The surface in question was a patch of helices and a short connecting loop, mixing greasy and polar side chains, on a HigA-family addiction module antidote protein from Pseudomonadota. The binder was a nanobody, numbered here sequentially along its chain. Every structure and every effect on binding below came from computation, with nothing measured in an experiment.

Target sequence: MATVAHHPGEVLAQQLEAVGVSPTELARQLDVPANRITQIVKGKRGITGDSALRLAHWFGNEPHFWMDLQARYDLNLAEAESGQAIRALPTGPSARRHKTNKHVQGA

Starting nanobody: EVQLVESGGGLVQAGGSLRLSCAASGSTSIALTRRWYRQAPGKQRELVASIFLSGFAYYVDSVKGRFTISRDNAENTLYLQMNSLKPEDTAVYYCWDFRPGGSREEYWGQGTQVTVSS

The first round made two nanobody edits, T33→K in CDR1 and F52→K in CDR2. Neither old residue had known contacts, because the starting design could not be placed reliably on the target. Built from that design, the variant was predicted to be the weaker binder. It could not be placed either, so no contacts explained the result, and both edits were dropped.

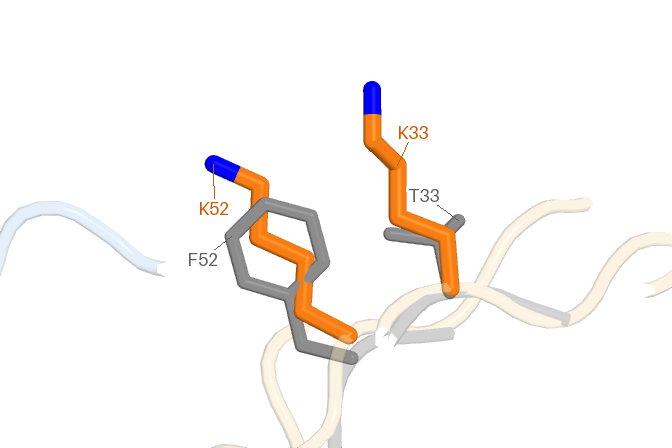
T33→K and F52→K, with the old binder laid onto the new pose and no target residue near enough to draw; close-ups show old side chains gray, new ones orange and target residues blue. Dashes in these pictures mark polar contacts in a single prediction; the text follows the consensus of the predictions, so the two can differ.

The next round paired F52→L with F56→M, replacing two CDR2 phenylalanines whose partners were unknown. According to the prediction, this variant bound far better than the starting design, and it became the current lead. A credible pose emerged, with L52 nestled against the target's Q15, F59, N61, F65 and W66, and M56 against its V11 and F65. Aliphatic side chains may have fitted this aromatic patch better than rigid rings, though the round could not divide the credit.

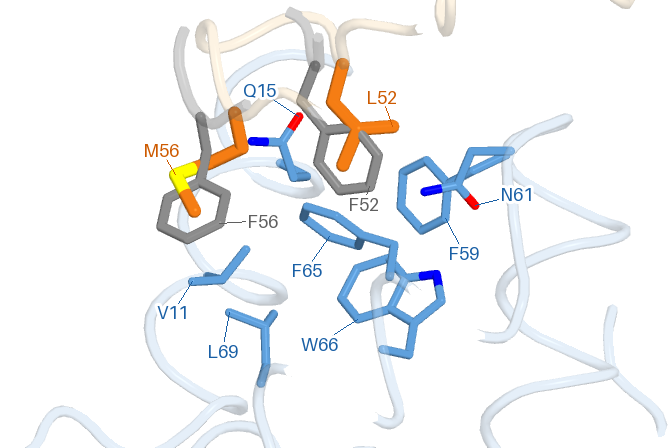
F52→L and F56→M, with target V11, Q15, F59, N61, F65, W66 and L69.

L32→I altered a CDR1 leucine that lay against the target's V19, W58 and F59. Computed binding stayed about where it was, and the current lead was kept. Isoleucine retained only F59. Elsewhere, L52 lost target W66 and L53 lost a backbone hydrogen bond to target Q15, so these contacts seemed individually dispensable.

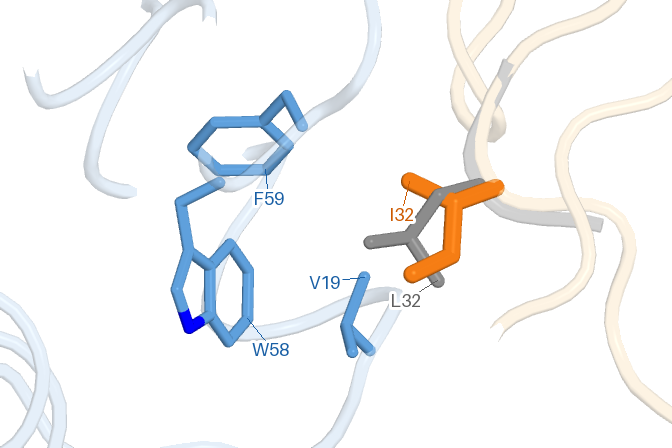
L32→I, with target V19, W58 and F59.

F98→L replaced a CDR3 ring resting on the target's F59 and G60. Modelled recognition of the target was far poorer, and the edit was discarded. Leucine only grazed W58, F59 and G60. R104 gained a hydrogen bond to the backbone of target H57, while the L52–W66 and L53–Q15 contacts lapsed again. Glycine leaves backbone exposed, and a broad, flat ring probably covered it better.

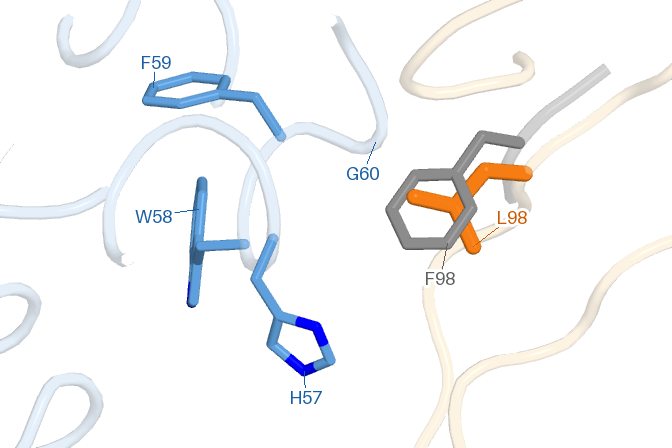
F98→L, with target H57, W58, F59 and G60.

L52→I reshaped the leucine that touched the target's Q15, F59, N61, F65 and W66. The variant was expected to associate less readily than the current lead and was set aside. Isoleucine missed F59 and W66, while nearby L53 lost target V19 and S54 lost a backbone hydrogen bond to Q15. The two isomers are equally large, so branching nearer the backbone was the likely problem.

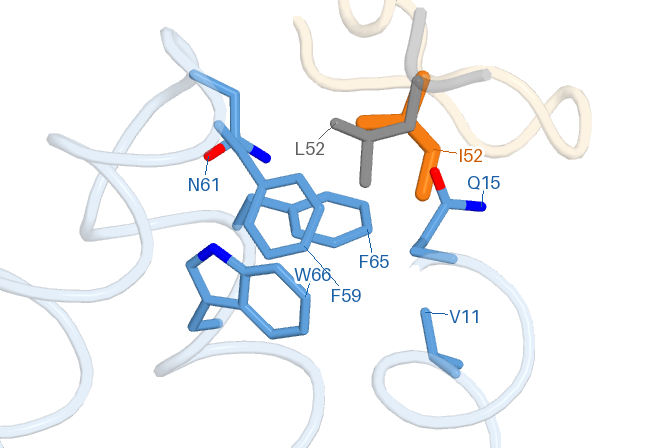
L52→I, with target V11, Q15, F59, N61, F65 and W66.

A57→M lengthened a CDR2 residue that only brushed target F65. The resulting variant was the weaker predicted binder, so alanine stayed. Methionine made no better contact with F65, and R35 gained a hydrogen bond to the backbone of target N61. These contacts did not explain the decline.

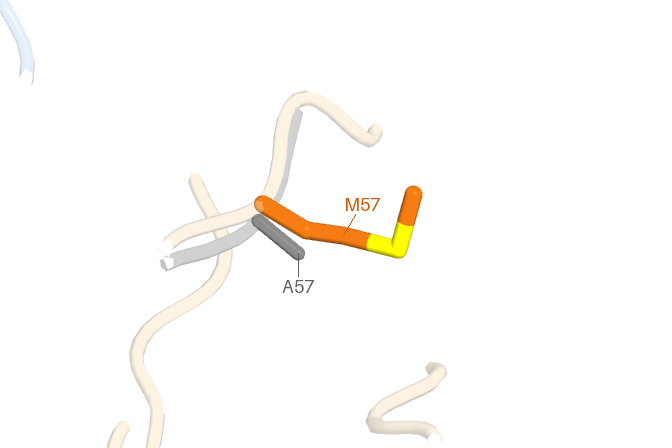
A57→M, with no target residue near enough to draw.

S50→Y swapped out a CDR2 serine hydrogen-bonded to target E62. The prediction had it binding worse than the current lead, and it was not kept. Tyrosine leaned on N61, E62 and F65 but lacked the hydrogen bond. Meanwhile, framework L47 lost E62, and L52 lost F59 and W66, suggesting that the ring crowded its neighbors.

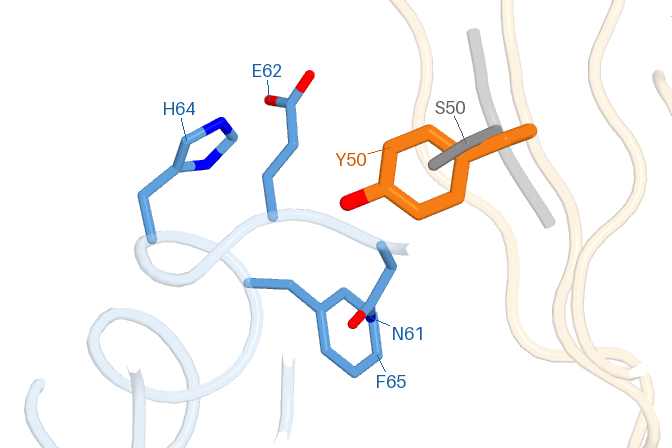
S50→Y, with target N61, E62, H64 and F65.

I30→V and L52→Y came together. I30, in CDR1, had no lasting contact, whereas L52 sat among the target's Q15, F59, N61, F65 and W66. Predicted binding fell sharply, and both edits were dropped. The variant had no reliable pose. Tyrosine's bulk in an enclosed position was a plausible cause, but its effect was not isolated.

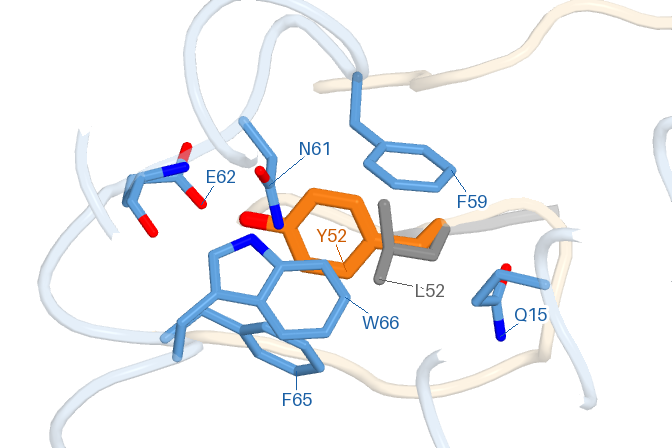
L52→Y superposed on the earlier design's pose, with target Q15, F59, N61, E62, F65 and W66.

I30→N put a polar amide in place of that same noncontacting isoleucine. Modelled recognition was better, and the variant became the current lead. Asparagine made no persistent contact either, and the L52–W66 and L53–Q15 contacts disappeared. The interface thus offered no explanation, although a polar residue might have suited an exposed loop position.

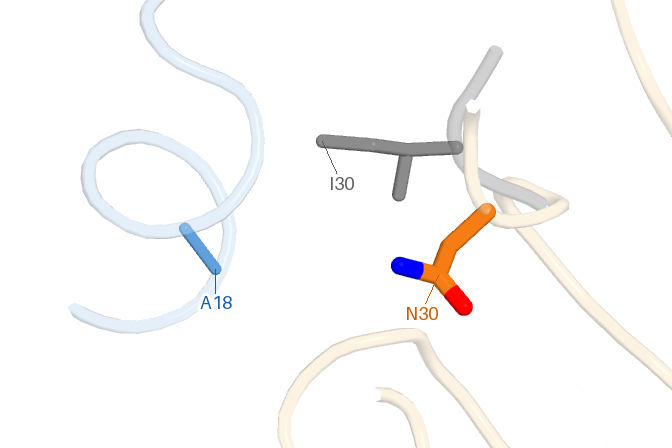
I30→N, with target A18.

M56→I exchanged the methionine lying on the target's V11 and F65. This variant was predicted to associate less readily, so methionine remained. Isoleucine kept both partners and added Q14, and L53 regained its hydrogen bond to Q15. Added contacts were therefore no guarantee of improvement; methionine's flexible chain perhaps followed the surface more closely.

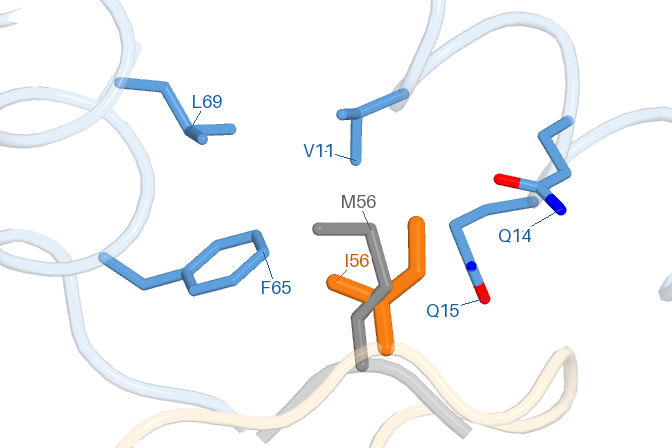
M56→I, with target V11, Q14, Q15, F65 and L69.

L52→F restored the original residue where leucine now touched the target's Q15, F59, N61 and F65. Made from the current lead, the variant was a far weaker binder in the calculation and was rejected. It had no dependable pose. This single edit showed that leucine mattered even with M56 present and, alongside the tyrosine variant, suggested too little room for a ring.

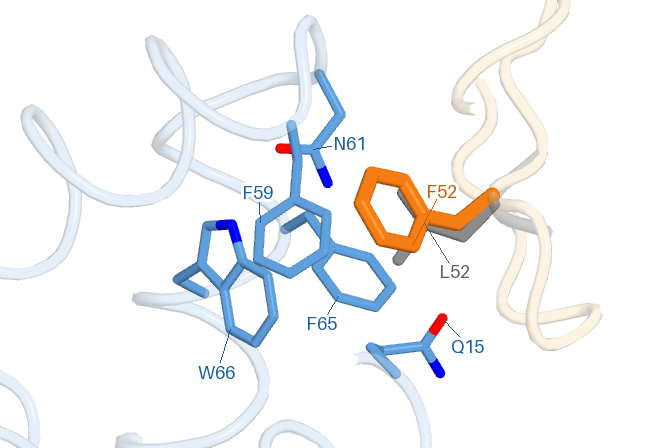
L52→F superposed on the earlier design's pose, with target Q15, F59, N61, F65 and W66.

T33→S was combined with S54→I in CDR2. T33 had hydrogen-bonded to the backbone of target F59 and rested on G60 and N61, while S54 had hydrogen-bonded to Q15. According to the prediction, the variant bound about as well as the current lead, which stayed. S33 bonded to the backbones of F59 and G60. I54 lay against Q14, Q15 and A18, with a backbone hydrogen bond to Q15, and the L52–W66 and L53–Q15 contacts returned. Both edits may have been neutral, or their effects may have cancelled.

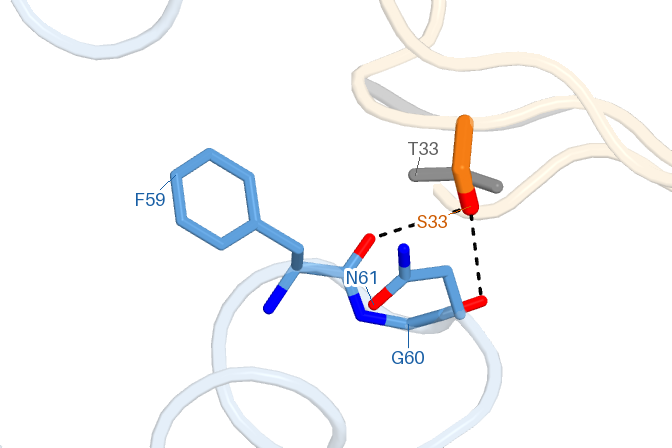
T33→S, with target F59, G60 and N61.

S54→A removed the hydroxyl from the serine bonded to target Q15. Computed binding went up, making this the current lead. Alanine sat against Q15 and hydrogen-bonded to it through its backbone, as L53 and G55 now did too, and L52 regained target W66. The small side chain probably let the loop settle around the glutamine.

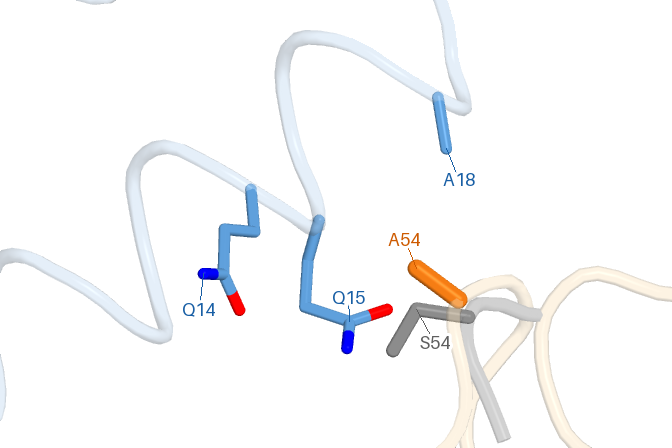
S54→A, with target Q14, Q15 and A18.

F98→L was tried on this new background, where the ring still covered the target's F59 and G60. Predicted recognition was poorer, and phenylalanine stayed. Once more, leucine merely skimmed W58, F59 and G60, and R104 bonded to the backbone of target H57. That bond apparently could not make up for the lost packing.

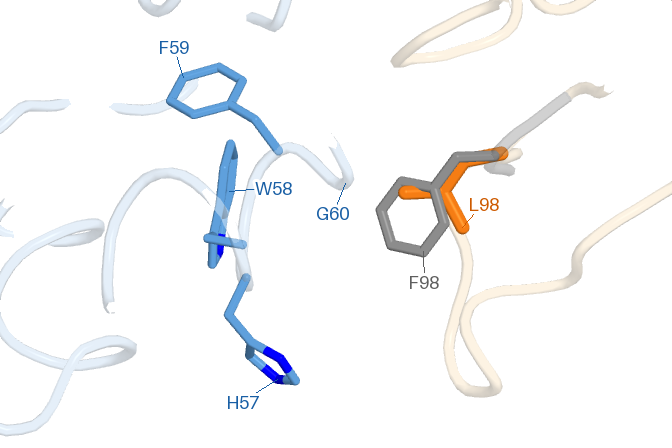
F98→L, with target H57, W58, F59 and G60.

R35→S shortened a CDR1 arginine that formed a salt bridge with target E62 and a hydrogen bond to the backbone of G60. The variant was expected to associate about as readily as the current lead and was not adopted. Serine had no lasting contact, T33 lost target N61, and S50 lost its bond to E62. Such polar interactions can yield little net benefit, because their partners must first shed water.

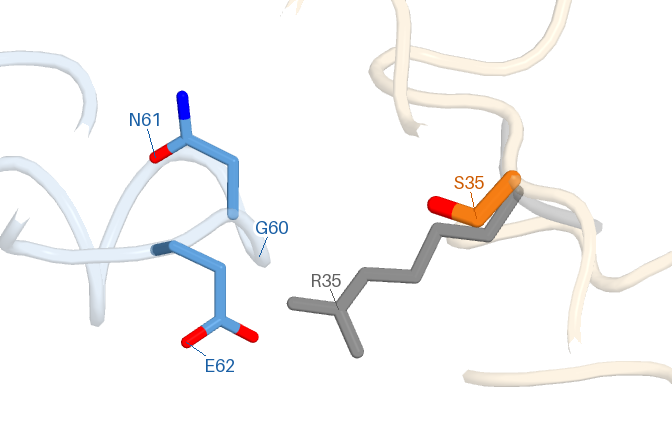
R35→S, with target G60, N61 and E62.

R104→N changed a CDR3 arginine with no regular partner on the target. The variant was predicted to be neither stronger nor weaker, leaving the current lead in place. Asparagine found no partner either, consistent with a position outside the interface.

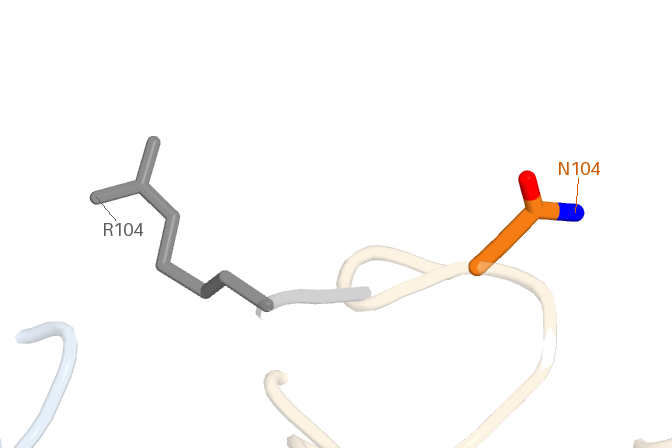
R104→N, with the old binder laid onto the new pose and no target residue near enough to draw.

L53→E introduced a charge where a CDR2 leucine lay on the target's A18 and V19 and bonded through its backbone to Q15. In the prediction it bound worse than the current lead, and it was discarded. Glutamate kept only V19, and G55 also lost its bond to Q15. A carboxylate was probably ill suited to this nonpolar stretch of helix.

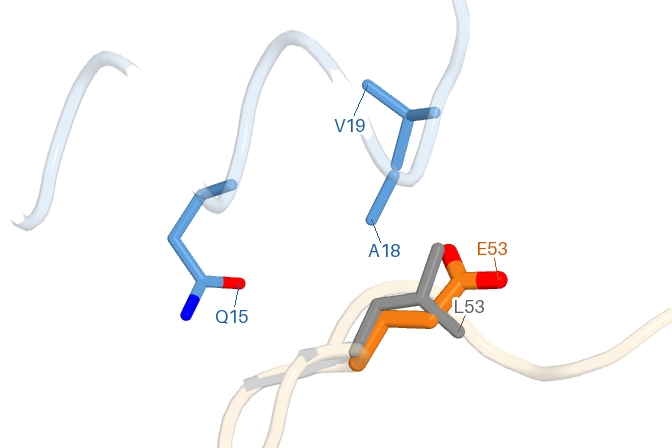
L53→E, with target Q15, A18 and V19.

S50→Y was revisited, again replacing the serine hydrogen-bonded to target E62. Modelled binding went down, and serine was retained. Tyrosine touched N61, E62 and F65 as before, but now L32 lost target W58 and F59, and T33 lost N61. Since the E62 bond had lapsed harmlessly with R35→S, crowding seemed the likelier cause.

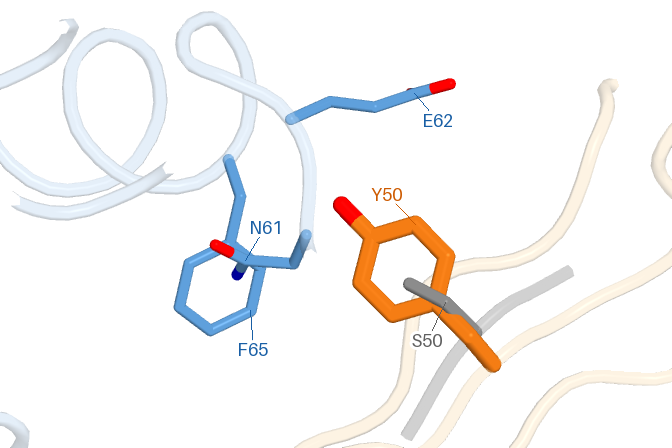
S50→Y, with target N61, E62 and F65.

The best design overall carried I30→N, F52→L, S54→A and F56→M. It had a confidently modelled interface and was predicted to bind far better than the starting nanobody.

Final nanobody: EVQLVESGGGLVQAGGSLRLSCAASGSTSNALTRRWYRQAPGKQRELVASILLAGMAYYVDSVKGRFTISRDNAENTLYLQMNSLKPEDTAVYYCWDFRPGGSREEYWGQGTQVTVSS

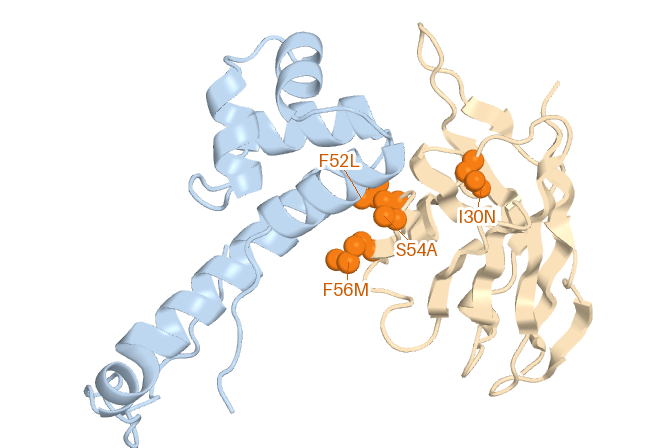
The final complex, with the target pale blue, the binder pale orange and side chains that differ from the start as orange spheres.

For this target, the predictions favored hydrophobic side chains of closely matched shape. The clearest preferences were for leucine at binder position 52, against the target's F59, F65 and W66, and phenylalanine at 98, over its F59 and G60. They also favored methionine at 56 against V11 and F65, leucine at 53 on A18 and V19, and alanine at 54, where the CDR2 backbone bonded to Q15. A small serine was preferred at 50, as was asparagine at 30, for reasons that stayed unclear. Binder L32, T33, L47 and Y58 completed the interface, though the last two were never varied, and the arginines at 35 and 104 appeared replaceable. The changes to avoid, by the same predictions, were rings at 50 or 52, isoleucine at 52 or 56, glutamate at 53, methionine at 57 and leucine at 98.